The target is a transposase family protein from Thiotrichales.

Target sequence: MAEYSFNALKSNEKAFVAMTSLNVKEFLGLLERFSAAYQTDLHARGKRVDETRGRSDGKLALIEDKLFFILFYLKTYPLQEVLAYSFDLPQSVANHWIHRLCPVLQSALDNMGHKPIRLSSELMERLAEEGQGVNGSDARTH

Starting minibinder sequence: QDLVAELEDLFEDGLNHANDKKKMSAYMAQFRQLAREIRKDPALRNSPEFKRIMKEYRQAFPGDDVDAQ

Predicted starting complex, target first:
């Protein structure tokens, strides 16, 4: 069975680009900024302890899998039920990650000098739309 | 020490283990217990941080009876 994770797909460049819009090199470049933005989000939430405690074995515990998750969502724009099934998550948890990780991704992109070449205007529009805080009125949520 | 920070840690742990029903349920139970302790203190239960965590928790785990008691 195909696993929807960075480590499972990084060796299949064609599938990786199809799922994220980015090749692995572009993804890793964005990942640096995404990781920094996610740490800022954790600190704003009052997180005091290293995020690695007891988290390495969760489905989206690794930062690269969080980035893969949100790029996959924005690229393929699946129904959230399908997204949740693909990542083995409750739908409400997948929805939480969408709303939480979109602002993180936007912050990461805003802090880059050069955006990855493969990011399309369509993906950027979807990111902006999700950042508006739509409360499940979109056909994407059940 | 900081009970609200500990509550955020439990919420994050639950989110990161949501693919494992046993672990998720254990974190949710700990979250409920700590939330009950926090609600005993008016300064903490009325804090913006606690209110935000509770709002997000209810959205992420809507079937959980976190507000019981």
């Amino acid at each position: 069975m195909a696993e929807y994770s960075f480590n499972a797909l990084k060796s299949n460049e064609k599938a990786f680009v199809a799922m994220t819009s980015l090749n692995v090199k572009e993804f890793l470049g964005l990942l640096e900024r995404f990781s920094a933005a996610y740490q800022t989000d954790l600190h704003a939430r009052g997180k005091r302890v290293d995020e690695t405690r007891g988290r390495s074995d969760g489905k989206l515990a690794l930062i690269e899998d969080k980035l893969f998750f949100i790029l996959f969502y924005l690229k393929t724009y699946p129904l959230q039920e399908v997204l949740a099934y693909s990542f083995d998550l409750p739908q409400s948890v997948a929805n939480h990650w969408i709303h939480r990780l979109c602002p993180v991704l936007q912050s990461a992109l805003d802090n880059m000098g050069h955006k990855p070449i493969r990011l399309s205007s369509e993906l950027m529009e979807r990111l902006a739309e999700e950042g508006q805080g739509v409360n499940g009125s979109d056909a994407r949520t059940h | 020490q900081d009970l609200v920070a500990e509550l955020e840690d439990l919420f994050e742990d639950g989110l990161n283990h949501a693919n494992d029903k046993k672990k998720m349920s254990a974190y949710m139970a700990q979250f409920r217990q700590l939330a009950r302790e926090i609600r005993k203190d008016p300064a903490l239960r009325n804090s913006p941080e606690f209110k935000r965590i509770m709002k997000e928790y209810r959205q992420a785990f809507p079937g959980d009876d976190v507000d019981a008691q």

Nothing here is measured in a lab: the structures and the outcomes alike are computer predictions.

The first variant, Gln1Ser/Glu8Gln, is a better predicted binder than the starting design and becomes the reference. Binder position 1 has no steady contact either way. In helix 1, Gln8 gives up glutamate's salt bridge to target Arg45 but lies against both Arg45 and Lys47. Elsewhere, binder Gln59 gains hydrogen bonds to target Ser92 and Asn95, while binder Asn16 and Asn19 each lose one. Neither swap can be credited alone.

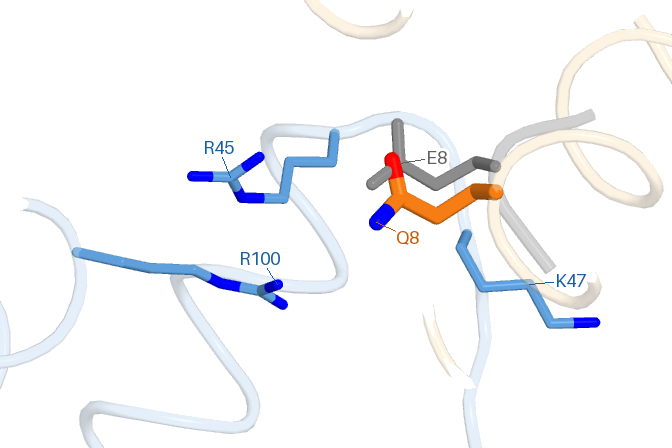
Glu8Gln beside target Arg45, Lys47 and Arg100, with the old side chain gray, the new one orange and target residues blue. Throughout, dashed lines are the polar contacts of just the one model drawn; the text follows the consensus of the predictions, so the two can differ.

Phe11Tyr/Leu15Asp is a far poorer predicted binder, with no reliable placement on the target. In the reference, both helix 1 residues rest on target His96, and binder Leu15 also meets target Val93 and Trp97. Burying a charge in that greasy patch is probably costly, though tyrosine's added hydroxyl may contribute.

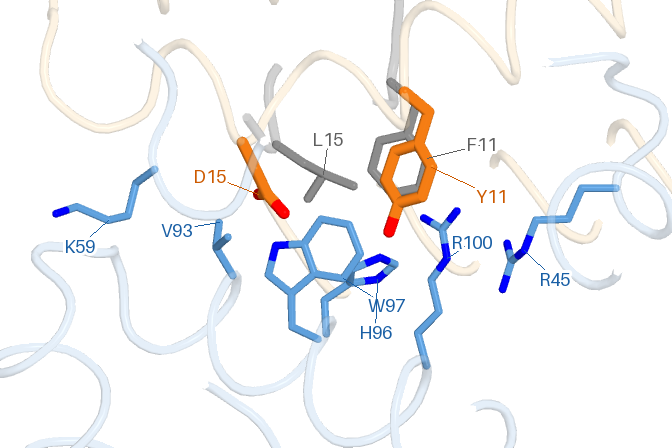
Phe11Tyr/Leu15Asp overlaid on the reference pose, near target Val93, His96 and Trp97.

Glu12Lys/Asp13Trp also gives a much poorer predicted binder. The reference's Glu12 hydrogen-bonds to target Tyr38 and pairs with Arg100, while its Asp13 pairs with target Arg55. The variant finds no convincing fit, plausibly because it removes two acids and brings a positive charge toward these arginines.

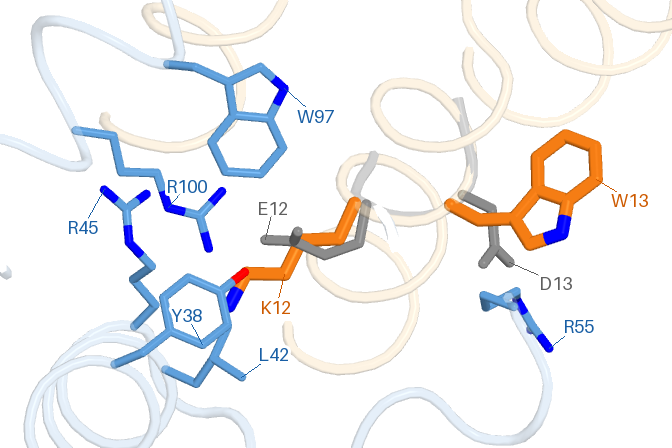
Glu12Lys/Asp13Trp overlaid on the reference pose, near target Tyr38, Arg55 and Arg100.

Asn16Tyr makes a better predicted binder and is carried forward. This helix 1 position keeps its backbone hydrogen bond to target Lys59 and its contact with Ala61. The larger ring also reaches target Gly58, Leu60, Lys66 and Trp97, and the tyrosine hydrogen-bonds to Lys66. It seems to fill space that asparagine leaves empty, while still offering a polar tip.

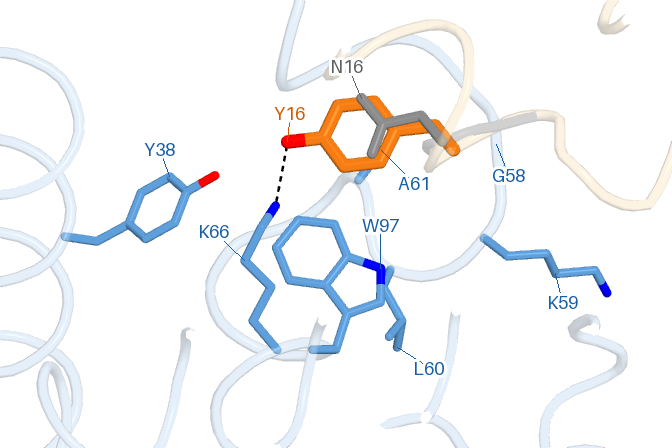
Asn16Tyr among target Gly58, Lys59, Leu60, Ala61, Lys66 and Trp97.

With Ala18Ser/Ala60Gly, the design is a far poorer predicted binder than the new reference. Binder loop residue 18 still sits against target Pro90, and residue 60 in helix 4 keeps its backbone hydrogen bond to target Ser92. Only binder Gln59's bond to that serine disappears, so the contacts explain little of the drop. Glycine's flexibility may loosen the helix.

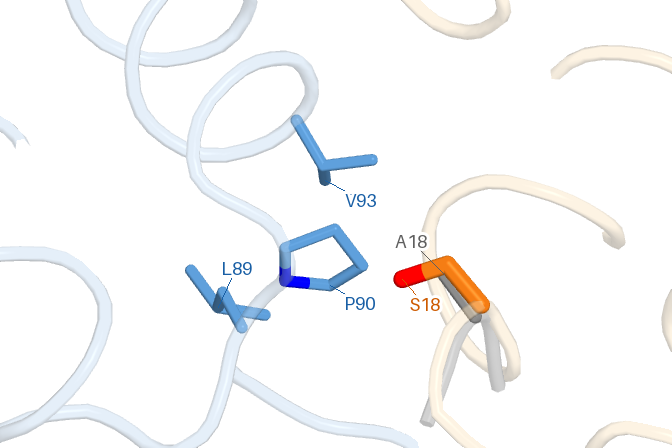
Ala18Ser beside target Leu89, Pro90 and Val93.

Glu6Asp/Lys23Asp is a much poorer predicted binder, and its position on the target is uncertain. Binder Glu6 has no lasting contact in the reference, but Lys23 in helix 2 forms a salt bridge with target Asp57. Turning that attraction into repulsion is a likely cause, although aspartate also suits helices less well.

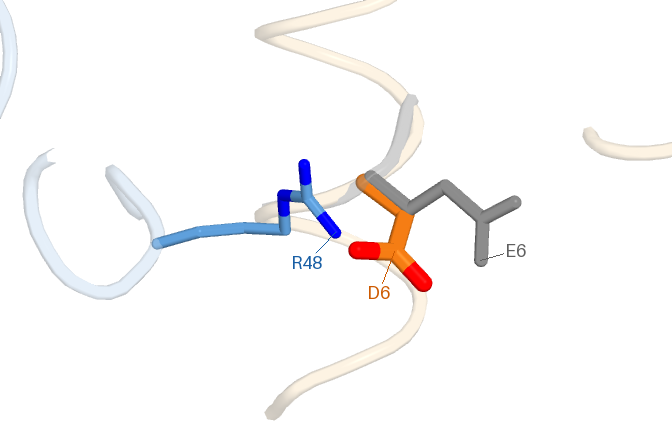
Glu6Asp overlaid on the reference pose, near target Arg48.

Asp9Gln/Gln59Asn is about as good a predicted binder as the reference, which stays in place. Binder position 9 trades a salt bridge with target Arg53 for a hydrogen bond to Lys47. In helix 4, the shorter Asn59 loses the hydrogen bonds to target Ser92 and Asn95. These polar contacts look negotiable, unless the two swaps offset each other.

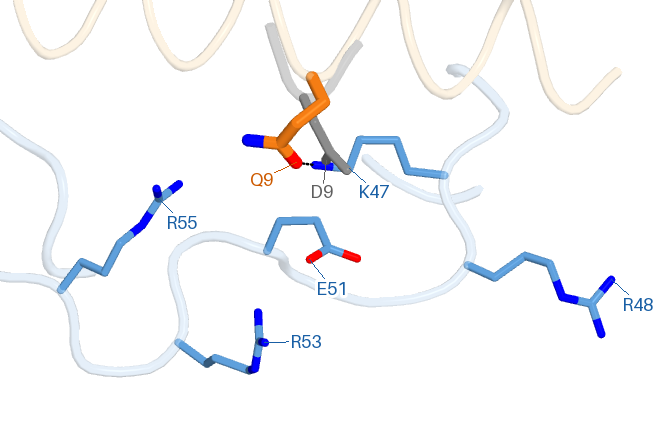
Asp9Gln near target Lys47, Arg53 and Arg55.

Tyr16Asn/Met28Gln yields a poorer predicted binder. Binder position 28, in helix 2, has no steady target contact in either form. Asn16 still hydrogen-bonds to target Lys59 and Lys66 but lacks the ring's packing against Gly58, Leu60, Lys66 and Trp97. That supports the idea that tyrosine's advantage comes from filling space.

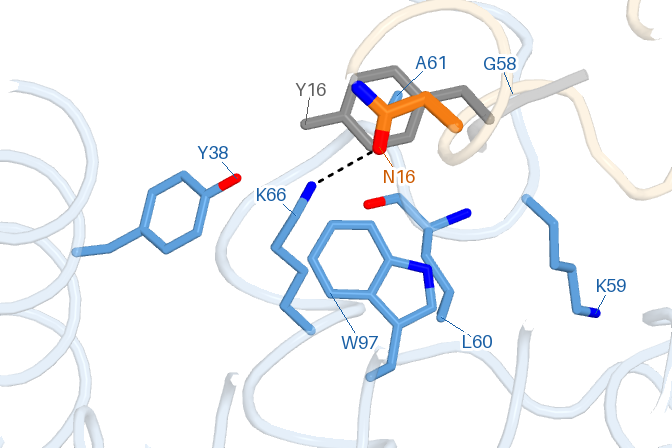
Tyr16Asn among target Gly58, Lys59, Leu60, Ala61, Lys66 and Trp97.

Gln8Arg/Asp13Val is a far poorer predicted binder, without a trustworthy bound arrangement. In the reference, binder Gln8 lies against target Arg45, and binder Asp13 now pairs with target Arg53. Placing arginine beside arginine while deleting an acid probably spoils the charge match with this basic surface.

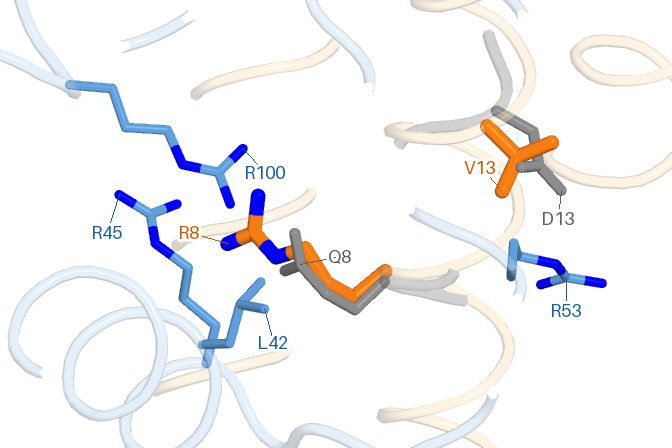
Gln8Arg/Asp13Val overlaid on the reference pose, near target Arg45, Arg53 and Arg100.

Asp9Phe/Ala60Lys likewise comes out a much poorer predicted binder, with no clear docking position. Phenylalanine cannot replace binder Asp9's salt bridge to target Arg53. Lysine adds bulk and charge where the binder's backbone comes close enough to bond with target Ser92. Either swap could be responsible.

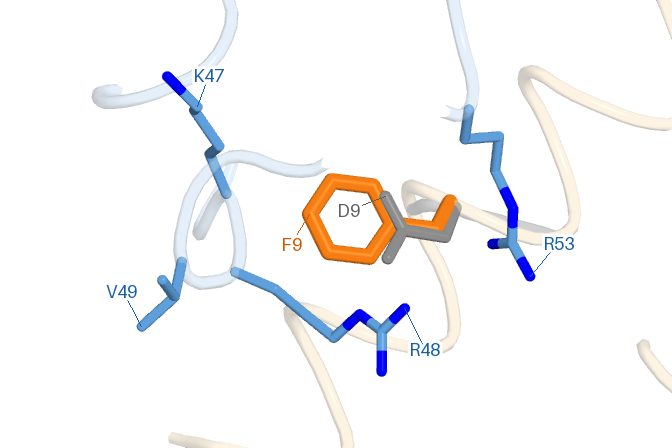
Asp9Phe overlaid on the reference pose, near target Lys47, Arg48, Val49 and Arg53.

Glu12Asp/Met24Arg is a better predicted binder and takes over as the reference. The binder's shorter Asp12 keeps the salt bridge to target Arg100 but drops the hydrogen bond to Tyr38. In helix 2, Arg24 just grazes target Pro90, where methionine had no steady contact. Binder Gln8 gains a hydrogen bond to target Arg45, and binder Ala18 settles against target Val93. A subtle reseating may explain the gain, but the swaps' shares are unknown.

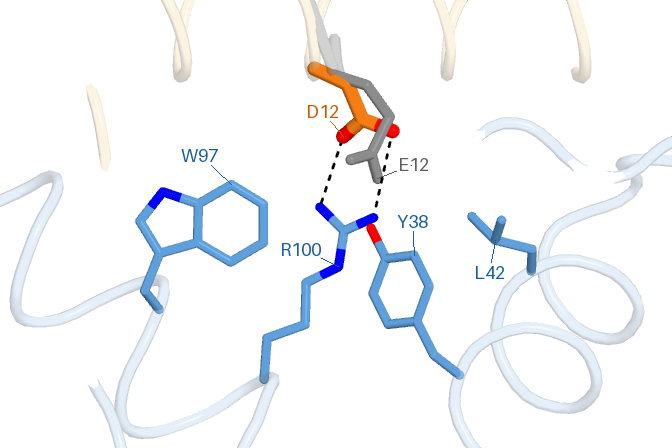
Glu12Asp beside target Tyr38, Leu42, Trp97 and Arg100.

Arg24Asp, on its own, produces a far poorer predicted binder that cannot be placed with confidence. Losing a glancing contact with target Pro90 hardly explains this. Since uncharged methionine is also tolerated here, the trouble probably lies with aspartate itself, perhaps through repulsion from target acids such as Asp88 or a less stable helix 2.

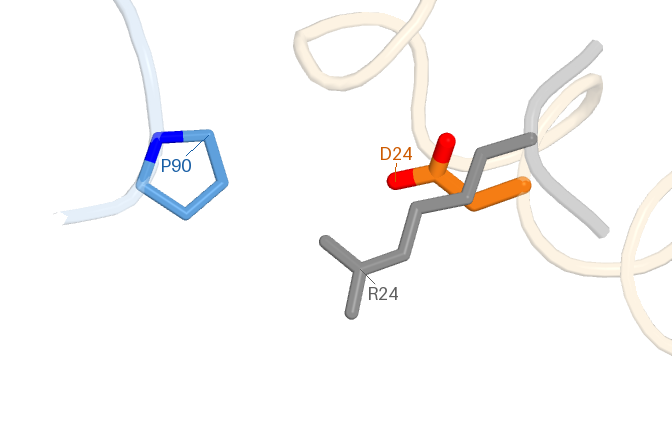
Arg24Asp overlaid on the reference pose, near target Pro90.

Lys23Gln/Ala60Ser is a much poorer predicted binder, again with no dependable fit. Binder Lys23 only brushes target Asp57 in this reference, while binder Ala60 bonds through its backbone to target Ser92 and nestles against His96. Serine may suit that close approach badly, or the lysine's charge may matter at a distance.

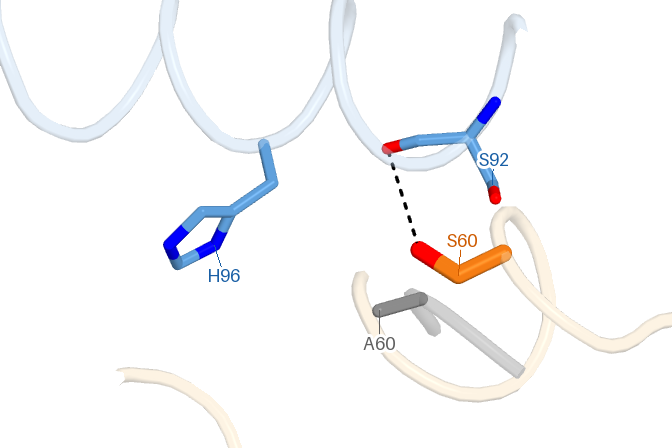
Ala60Ser beside target Ser92 and His96.

His17Asn/Glu49Asp makes a poorer predicted binder. At the end of helix 1, His17 leans on target Asp57, a contact asparagine does not maintain. Position 49 in helix 4 only skims the target around Ala44 either way. Binder Asp12 gains a salt bridge to target Lys47, but hydrogen bonds to target Arg45 and Ala44 vanish, so several small losses may add up.

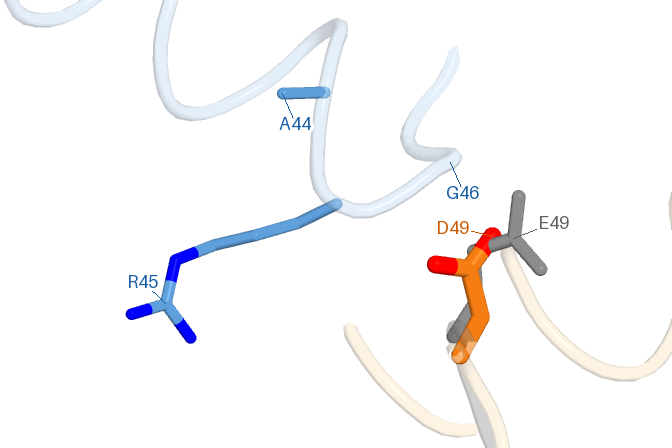
Glu49Asp near target Ala44, Arg45 and Gly46.

Arg52Asp is neither a better nor a poorer predicted binder, and is not kept. In helix 4, Arg52 hydrogen-bonds to the backbone of target Ala44 but also presses against the like-charged Arg45. Aspartate makes no steady contact, so losing the bond and relieving the repulsion may roughly cancel.

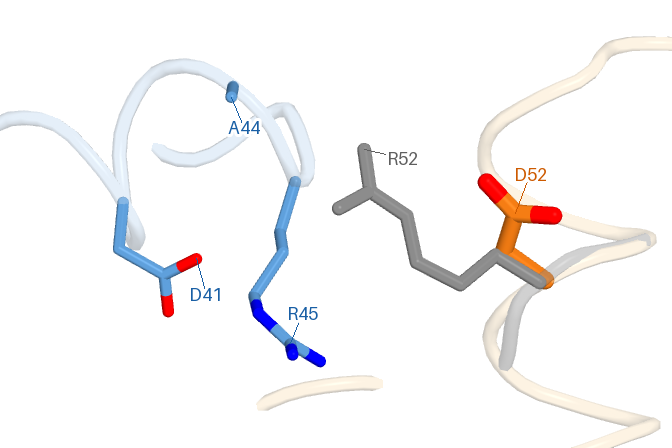
Arg52Asp near target Asp41, Ala44 and Arg45.

Asp13Glu/Ala60Gly gives a far poorer predicted binder with no settled position on the target. Glutamate keeps the charge that pairs binder Asp13 with target Arg55 but changes its reach. Glycine removes the methyl group that touches target His96. Its appearance in a second large drop casts suspicion on glycine, without isolating it.

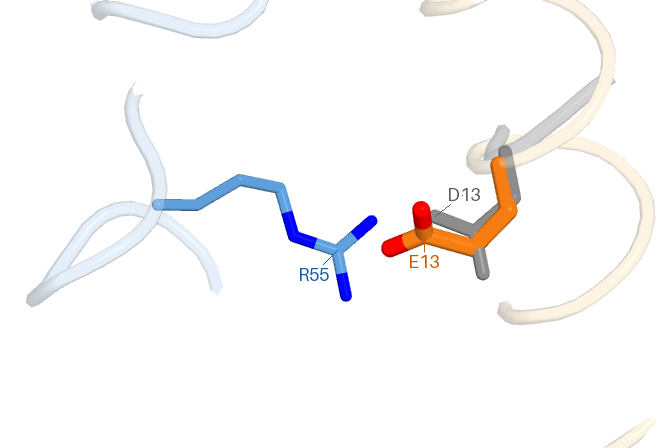
Asp13Glu overlaid on the reference pose, near target Arg55.

Tyr16Asp/Glu56Gln is a much poorer predicted binder. Binder Asp16 forms a salt bridge with target Lys66, yet of the ring's broad packing only the contact with target Ala61 survives. In helix 4, Gln56 reduces a salt bridge with target Arg45 to a hydrogen bond and no longer rests on His96. The new charge pair apparently cannot repay these losses.

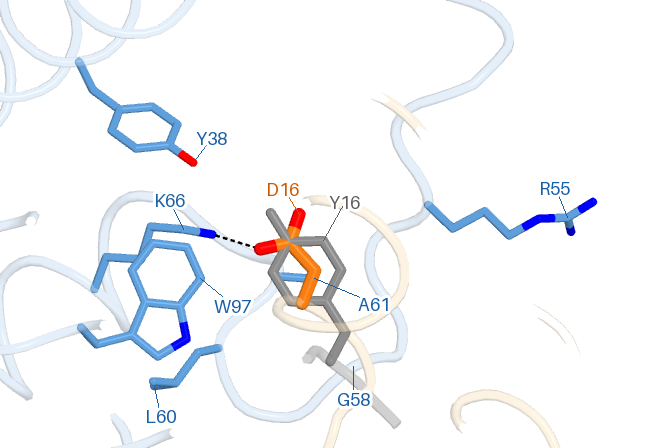
Tyr16Asp among target Gly58, Leu60, Ala61, Lys66 and Trp97.

Ser1Gln leaves a roughly equivalent predicted binder, so the reference keeps serine. At the binder's tip, Ser1 scarcely reaches target Gly46, and glutamine has no steady contact. This hints that Glu8Gln was the useful half of the first variant, though the surrounding design has since changed.

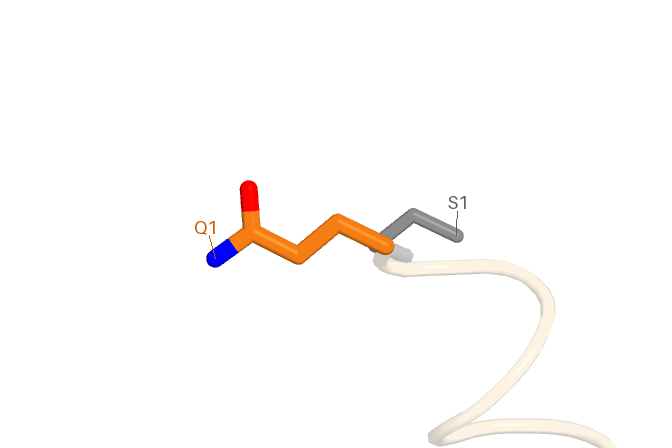
Ser1Gln, with no target residue close enough to draw.

The best design overall carries Gln1Ser/Glu8Gln/Glu12Asp/Asn16Tyr/Met24Arg. It is a far better predicted binder than the start, and its interface is modelled with confidence.

Final sequence: SDLVAELQDLFDDGLYHANDKKKRSAYMAQFRQLAREIRKDPALRNSPEFKRIMKEYRQAFPGDDVDAQ

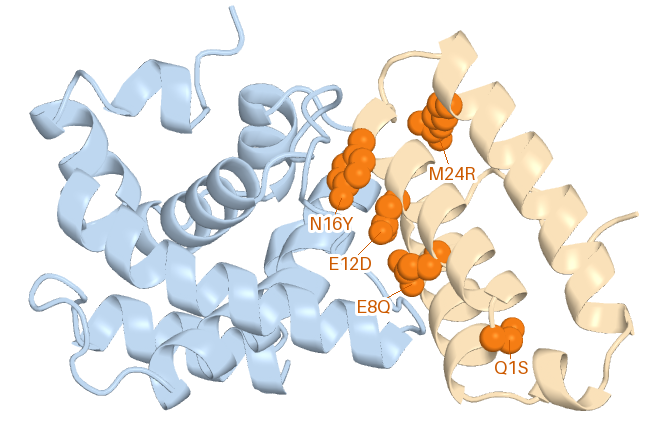
The final complex, with the target pale blue, the binder pale orange and side chains that differ from the start as orange spheres.

For this target, the predictions favor a binder with a hydrophobic center: Phe11, Leu15, Ala18 and Phe61 together cover target Pro90, Val93, His96 and Trp97. Beside them, binder position 16 does best with tyrosine, whose ring packs against the target's Gly58 to Ala61 loop and whose hydroxyl can reach Lys66. This is the only gain traced to a single swap.

Around that center, the favored design sets acids at binder positions 12, 13 and 56 against target Arg100, Arg55 and Arg45, with a neutral glutamine at 8. It also keeps the binder's His17, Lys23, Arg24 and small Ala60. Binder positions 1 and 52 appear more forgiving, as do 9 and 59 for mild polar swaps.

The predictions disfavor aspartate at binder position 24 most directly. Paired swaps also warn against acids at 15, 16 or 23, positive charges at 8 or 12, and replacing Asp13 or Ala60, even with a close chemical relative.